# Reading a nanobody interface on endonuclease NucS

An arginine near the end of a helix is the landmark of this site, where two loops of a nanobody meet the target. That target is an endonuclease NucS C-terminal domain-containing protein from Mycobacteriaceae. Every structure and outcome here is computed, and none comes from a measurement.

Target sequence: MLARLDEAFEKEGIATYPRLTDPDLKSHDRVYILDAAKPIKGLAPMRELFRDETTLQEFIWKHHDWFPDLRRLGLHNFQQQAALGSGRRVDLLCKRRGSKQLVGIELKVREPDDRAVGQLQQYLDDLADHAQTNGYDSAHLIVITGQPDTSVRNRVEQYAARQGHEVTFLLYRVHMELSSHP

Starting nanobody: QLQLVESGGGLVQPGGSLRLSCEASGFIVSISRMGWYRQAPGKQRELVAFITTQGVTVYADSVKGRFTISRDNAKNTVYLQMNSLRPEDTAIYYCAKRKRGFAGVDDLDELYWGKGTPVTVSS

Here is the predicted structure of the unmutated complex.
Amino acid sequence: MLARLDEAFEKEGIATYPRLTDPDLKSHDRVYILDAAKPIKGLAPMRELFRDETTLQEFIWKHHDWFPDLRRLGLHNFQQQAALGSGRRVDLLCKRRGSKQLVGIELKVREPDDRAVGQLQQYLDDLADHAQTNGYDSAHLIVITGQPDTSVRNRVEQYAARQGHEVTFLLYRVHMELSSHP
Amino acid sequence: QLQLVESGGGLVQPGGSLRLSCEASGFIVSISRMGWYRQAPGKQRELVAFITTQGVTVYADSVKGRFTISRDNAKNTVYLQMNSLRPEDTAIYYCAKRKRGFAGVDDLDELYWGKGTPVTVSS
């Protein structure tokens, strides 16, 4: 059944994630298609993968080495939904290889607003406190968002710089590429 | 050994410009949190401008729009371009490097300091 559907999608130039022939694909796994001109019944477009923070978090957790900006940091020892000392949870908590830096990754799939500034400032403070309590030399919050907001970014960056915190804003985009069948 | 060597200070008329330089040795500027501070006679040392490892800049309100902090990683040097100088900018200007740890720009005990370079703005 899945092999027939995969052949049909390949004929239409439609890619899936995961591939329908993926040996690790389980019966309950969600399968997405890349953004196509028209919907396909029973399948969500790839762009919808990243409208859900939980799904984006799992994607980043499983595939962080695919992204140069994350791979360059040498991140390891990931924890999902980690509780900080304040009780606040960060989507992903990890360490930077080769340094004593604690890294928090917070995913914001919706457009940030003024309330997002205060929330991110609290994450910065909480992450720094947690890092200090656990013997790290520094803390770094990575904010991954699908929608740019220069005002929110600048305000959070100014706060972080003043407090001695570190923050990086990354935008995610979904791209579809086609290649010739060998 | 860590060293910060400031240069470029001097006497200038109001409305004039100066460029301060801070050559660093014993550490790498591009991965350091660095800034410029100033101290007028009888006053506390205060932040002028600061730059993070990510290139985020912070300015005191009194200099915003007139001063620019920058760095040249190849020369391991931090600069302060000072334009539209005013008599109230008269001070000794210090290059500073943030110590490791969790300290903000106003935590003066957590900075390594240069020797300073005097700037006088007078008519």

Numbering runs sequentially along each chain, without an antibody scheme. The landmark is target R162. Binder V58 in CDR2 and V105 in CDR3 lie against it, and the backbones of binder Y59 and V105 hydrogen-bond to it. Nearby, binder F102 rests among target A128, A131, Q132, Y136, D137 and S138.

Each mutant is compared with the parent, the best design so far. Its edits carry forward only if it becomes the new parent.

## 1. A103V and G104K

What happens when A103V and G104K enlarge two small CDR3 residues?

Prediction: The pair is predicted to weaken binding. Binder A103 and G104 only graze the end of the target helix, around Q163 and G164. The mutant cannot be placed reliably, so there are no new contacts to explain the loss.

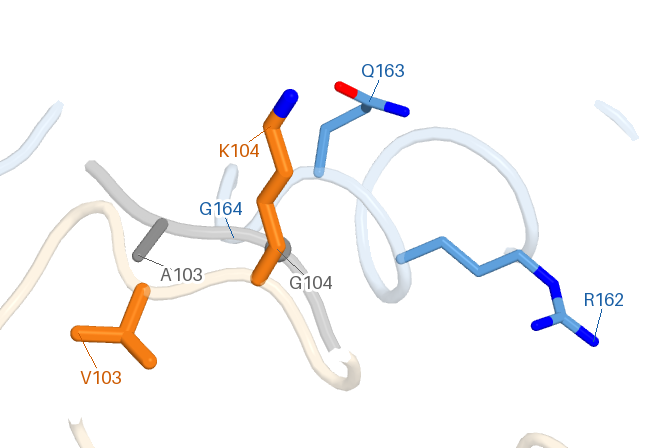
A103V and G104K beside target R162, Q163 and G164, with old side chains gray, new ones orange and target residues blue. Here and below, any dashes link polar atoms that lie close in one sampled model; the discussion ignores those that don't recur across predictions.

## 2. T52I and G104T

How does the nanobody fare with T52I in CDR2 and G104T in CDR3?

Prediction: Predicted affinity falls sharply. In the parent, T52 sits against target A161 and G104 skims the helix end, but the mutant has no dependable bound arrangement. Both edits add branched bulk, which may crowd the helix, though neither is tested alone.

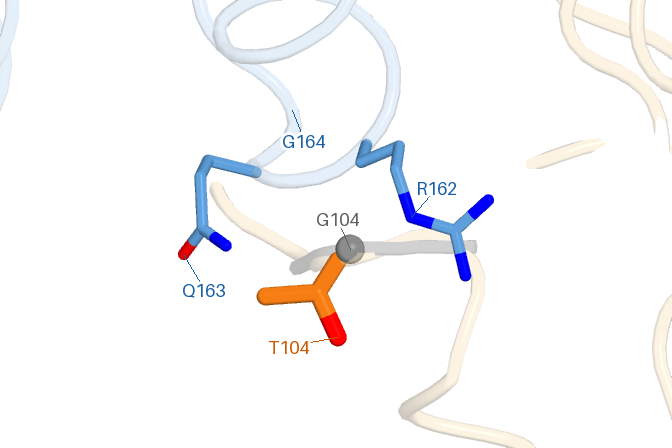
G104T beside target R162, Q163 and G164.

## 3. T52F and T57N

What if both edits fall in CDR2, as T52F and T57N do?

Prediction: This mutant is far inferior by the score. The parent's T52 touches target A161, and its T57 backbone hydrogen-bonds to target Q158. The mutant's placement is uncertain. Since isoleucine at 52 also accompanies a large loss, limited room there is a reasonable inference.

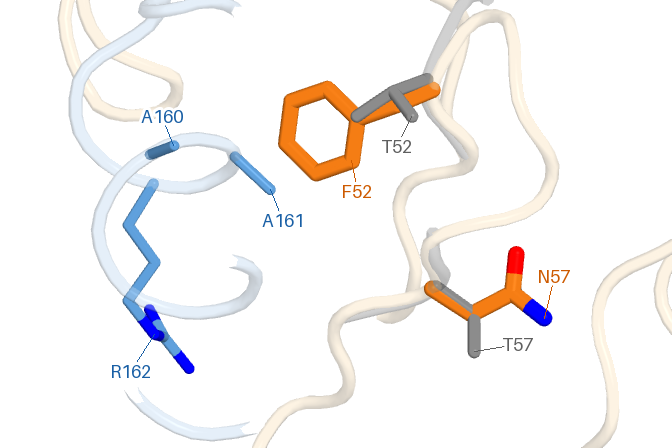
T52F and T57N overlaid on the parent's pose, with target A160, A161 and R162.

## 4. T57H and R100A

What follows from T57H in CDR2 together with R100A in CDR3?

Prediction: Predicted affinity is essentially unchanged, and the parent stays. Binder H57 keeps the hydrogen bond to target Q158, which uses the binder's backbone and so does not require threonine. A100 gives up the salt bridge to target D137, suggesting that the bridge is worth little, unless histidine compensates.

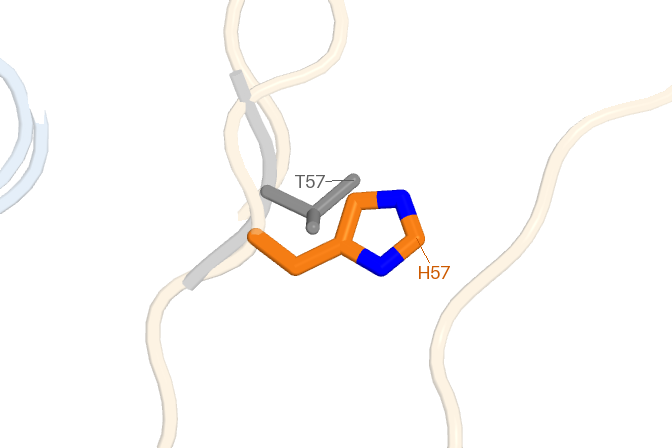
T57H, with no target residue close enough to be drawn.

## 5. T57E and G101P

Where do an acid in CDR2, T57E, and a proline in CDR3, G101P, leave the design?

Prediction: They are predicted to weaken binding greatly. The parent's T57 bonds to target Q158 and its G101 brushes target D137 and G164, whereas the mutant finds no convincing fit. Proline may forbid a loop shape that glycine allows, or glutamate may be repelled by target E157.

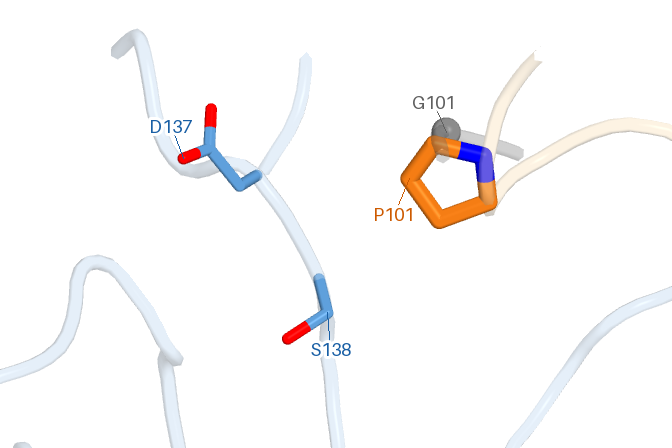
G101P beside target D137 and S138.

## 6. R100N and G104R

What comes of moving an arginine along CDR3 with R100N and G104R?

Prediction: The score is about level, so the parent stays. The salt bridge to target D137 disappears, while binder R104 lies along target Q163 and hydrogen-bonds to it. Binder K64 also comes near the like-charged target R162. These changes may cancel, but position 104 evidently has room for a long, flexible side chain.

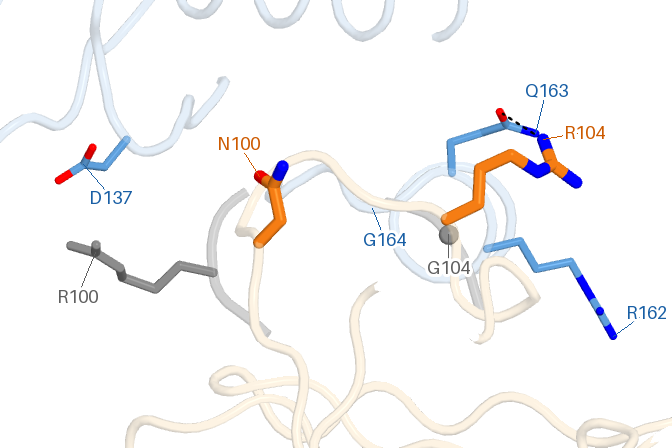
R100N and G104R with target D137, R162, Q163 and G164.

## 7. R98T and D109N

What is the effect of removing two opposite charges from CDR3 through R98T and D109N?

Prediction: Predicted affinity rises, and this mutant becomes the parent. Neither position holds a lasting contact with the target, before or after. In CDR1, however, binder R33 moves its hydrogen bond from the backbone of target G164 to that of A161, and now leans on G164. The edits may act indirectly, by changing how the loops sit.

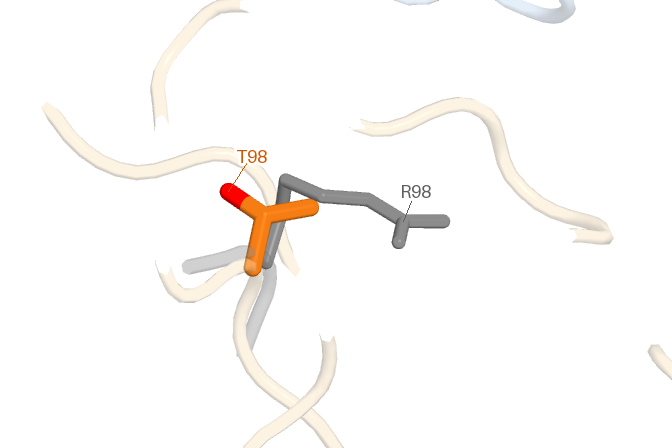
R98T, with no target residue within drawing range.

## 8. N109D and L111F

How does the design respond when N109D restores the CDR3 aspartate and L111F adds a ring nearby?

Prediction: The mutant is superior by the score and becomes the parent, carrying R98T and L111F relative to the start. Neither edited position engages the target steadily in either design, so contacts do not explain the gain. Phenylalanine might support the loop internally, but its effect is not isolated.

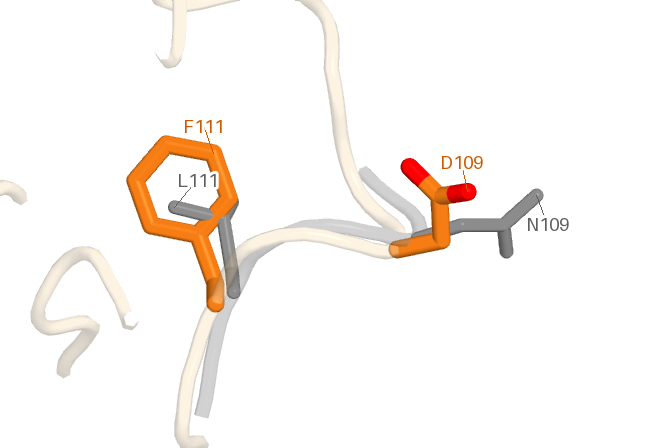
N109D and L111F, with no target residue near enough to show.

## 9. V58N and F102V

What do V58N in CDR2 and F102V in CDR3 do together?

Prediction: Predicted affinity falls steeply. In the parent, V58 lies against target R162, and F102 covers the patch from target A128, A131 and Q132 across to S138. No trustworthy complex emerges for the mutant. Valine probably cannot span that patch, and asparagine may be a poor partner for the arginine's hydrocarbon stem.

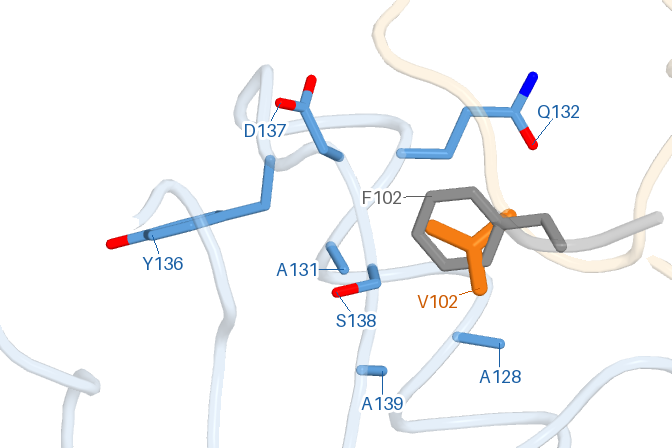
F102V among target A128, A131, Q132 and Y136 through A139.

## 10. R33S and V105W

Suppose R33S shortens a CDR1 side chain while V105W enlarges one in CDR3: what then?

Prediction: Binding is predicted to weaken greatly. The parent's R33 hydrogen-bonds to the backbone of target A161, and its V105 rests on target R162, bonding backbone to backbone. The mutant has no reliable placement. Serine is probably too short to replace arginine, and tryptophan could push the backbones apart.

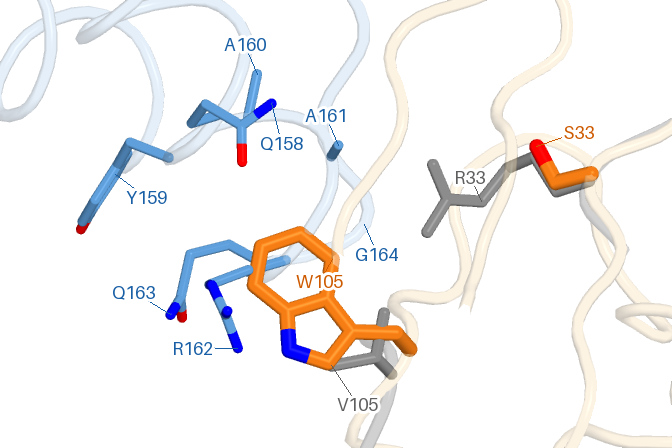
R33S and V105W overlaid on the parent's pose, with target Q158 through G164.

## 11. V58T and F102Q

How do the polar replacements V58T and F102Q compare with the parent?

Prediction: They are far inferior by the score. With the complex uncertain, neither V58's contact with target R162 nor F102's with the alanine-lined patch can be followed. Threonine keeps valine's shape and glutamine has reasonable reach, so the loss of nonpolar surface may matter at either position.

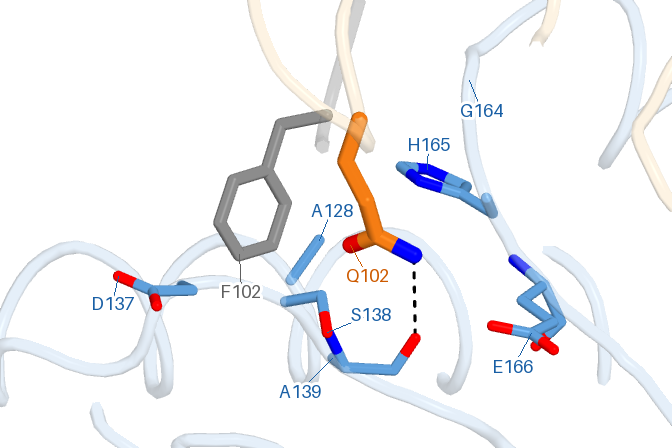
F102Q near target A128, D137 through A139 and G164 through E166.

## 12. V56H and G104Y

What happens with a new ring in each of CDR2 and CDR3, from V56H and G104Y?

Prediction: There is a large fall in predicted affinity. Binder V56 contacts target E157 in the parent, and G104 lightly touches the helix end. The mutant settles into no clear position. A rigid tyrosine may fit less easily than arginine at 104, although histidine could equally be responsible.

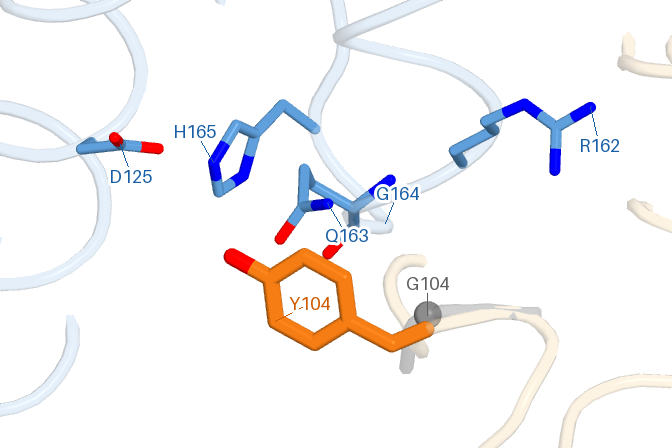
G104Y overlaid on the parent's pose, with target D125 and R162 through H165.

## 13. V58Q and F102Y

What if V58Q is paired with F102Y, which adds a hydroxyl to the ring?

Prediction: This pair is predicted to weaken binding severely. The parent's contacts with target R162 and the patch around A128 have no dependable counterpart in the mutant. Burying a hydroxyl may be costly, but the loss of V58 could also account for the result.

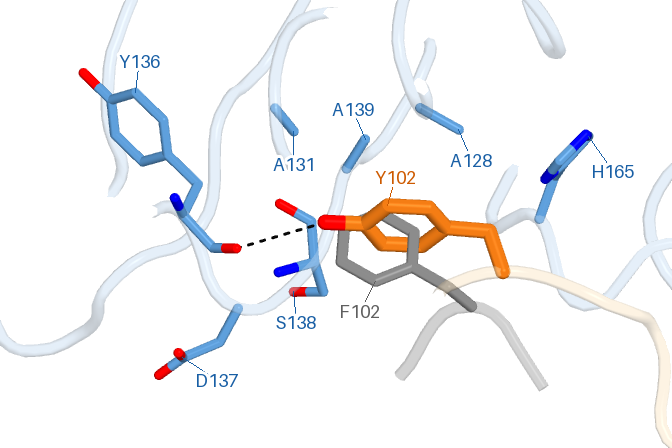
F102Y among target A128, A131, Y136 through A139 and H165.

## 14. Q54N and T98R

What results from shortening a CDR2 amide with Q54N while T98R restores the starting arginine?

Prediction: The mutant is far inferior by the score. In this parent, Q54 hydrogen-bonds to target T168 and the backbone of V167, both on a strand. N54, one carbon shorter, only grazes V167, and binder R33 loses its bond to target A161. Position 98 makes no steady contact either way, so lost reach and an indirect loop effect are both plausible.

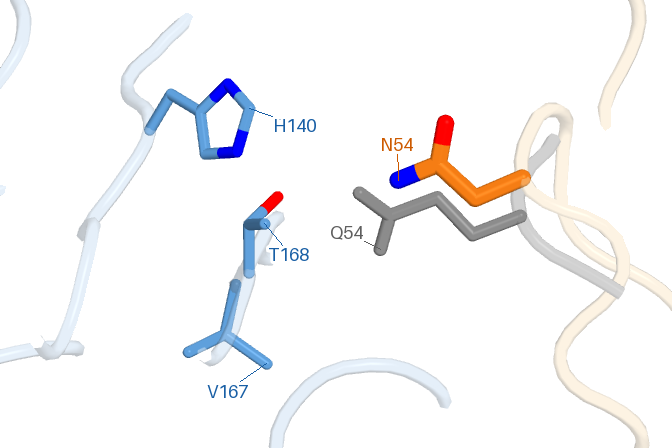
Q54N beside target H140, V167 and T168.

## 15. R100K and D109N

How do two conservative CDR3 edits, R100K and D109N, turn out?

Prediction: Predicted affinity falls. Binder R100 has no stable salt bridge in this parent, and neither position holds the target before or after editing. Binder T53 even gains a hydrogen bond to target E166, so the contacts leave the decline unexplained.

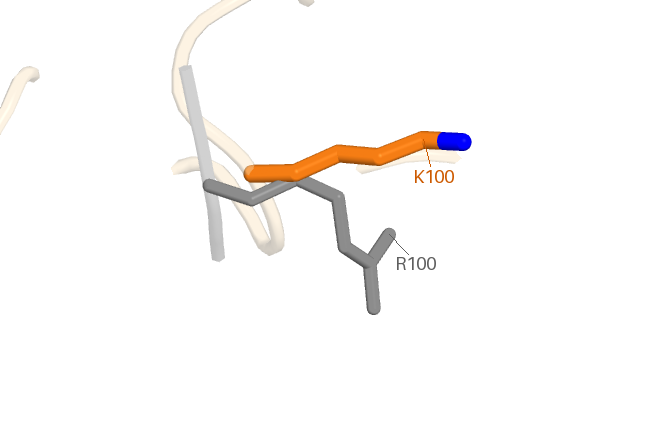
R100K, with no target residue close enough to appear.

## 16. A103V and G104K

What do A103V and G104K, the edits of the first mutant, do on the present parent?

Prediction: Here they are predicted to strengthen binding, and the mutant becomes the parent. Binder K104 rests against target Q163, which glycine only skims. V103 touches as lightly as alanine, and F102 loses contact with target Y136. Lysine's long stem may supply useful packing. The two parents differ only by R98T and L111F, which perhaps arrange CDR3 to accommodate the pair.

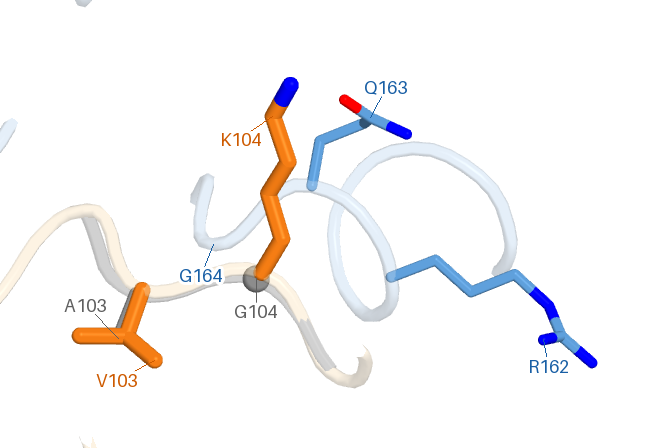
A103V and G104K with target R162, Q163 and G164.

## 17. F102S and V105E

Where does predicted affinity go when F102S and V105E make CDR3 more polar?

Prediction: It falls a long way. The parent's F102 spans target A128, A131, Q132 and D137 through A139, while V105 lies on target R162. The mutant cannot be positioned with confidence. Serine would leave the patch largely uncovered, and any attraction between glutamate and R162 apparently fails to compensate.

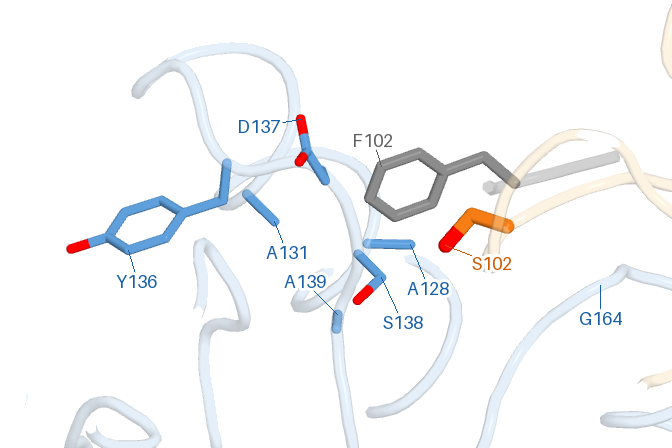
F102S near target A128, A131, Y136 through A139 and G164.

## 18. V58Y and K104L

What is the outcome of V58Y in CDR2 combined with K104L in CDR3?

Prediction: By the score, the mutant is greatly inferior. Binder V58 and K104 meet target R162 and Q163 in the parent, but the mutant's arrangement is unresolved. Tyrosine may be too large for valine's place, and branched leucine may suit the polar helix end less well than lysine.

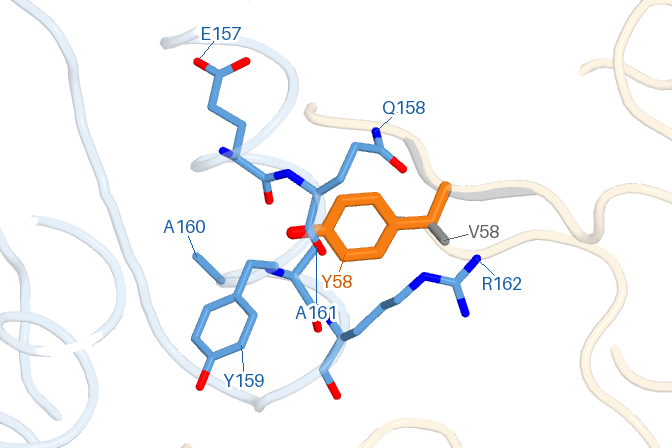
V58Y overlaid on the parent's pose, with target E157 through R162.

## What does this target want from a binder?

Mutant 16 ranks highest in the series, carrying R98T, A103V, G104K and L111F. It is far superior to the start by the score, and its interface is predicted with moderate confidence.

Final nanobody: QLQLVESGGGLVQPGGSLRLSCEASGFIVSISRMGWYRQAPGKQRELVAFITTQGVTVYADSVKGRFTISRDNAKNTVYLQMNSLRPEDTAIYYCAKTKRGFVKVDDLDEFYWGKGTPVTVSS

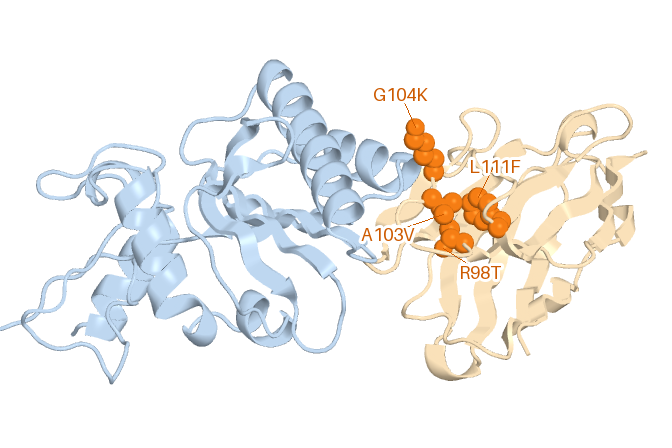
The final complex, with the target pale blue, the binder pale orange and side chains that differ from the start as orange spheres.

The predictions favor a binder that clasps the target helix from E157 to its end. Compact binder side chains at T52, V56, V58 and V105 provide the packing, the long R33 reaches the target backbone, and the backbones of T57, Y59 and V105 add hydrogen bonds. Beside the helix, the alanine-lined patch appears to prefer the nonpolar ring of binder F102.

At binder position 104, the predictions favor a long, flexible lysine against target Q163, together with V103, when T98 and F111 are already present. They also support keeping Q54 and D109, while the salt bridge from R100 seems dispensable.

They disfavor bulk at 52, 56, 58 and 105, polar replacements for V58, F102 or V105, a short side chain at 33, proline at 101, and branched or aromatic residues at 104. Because every mutant combines two edits, each of these single-position preferences remains an inference.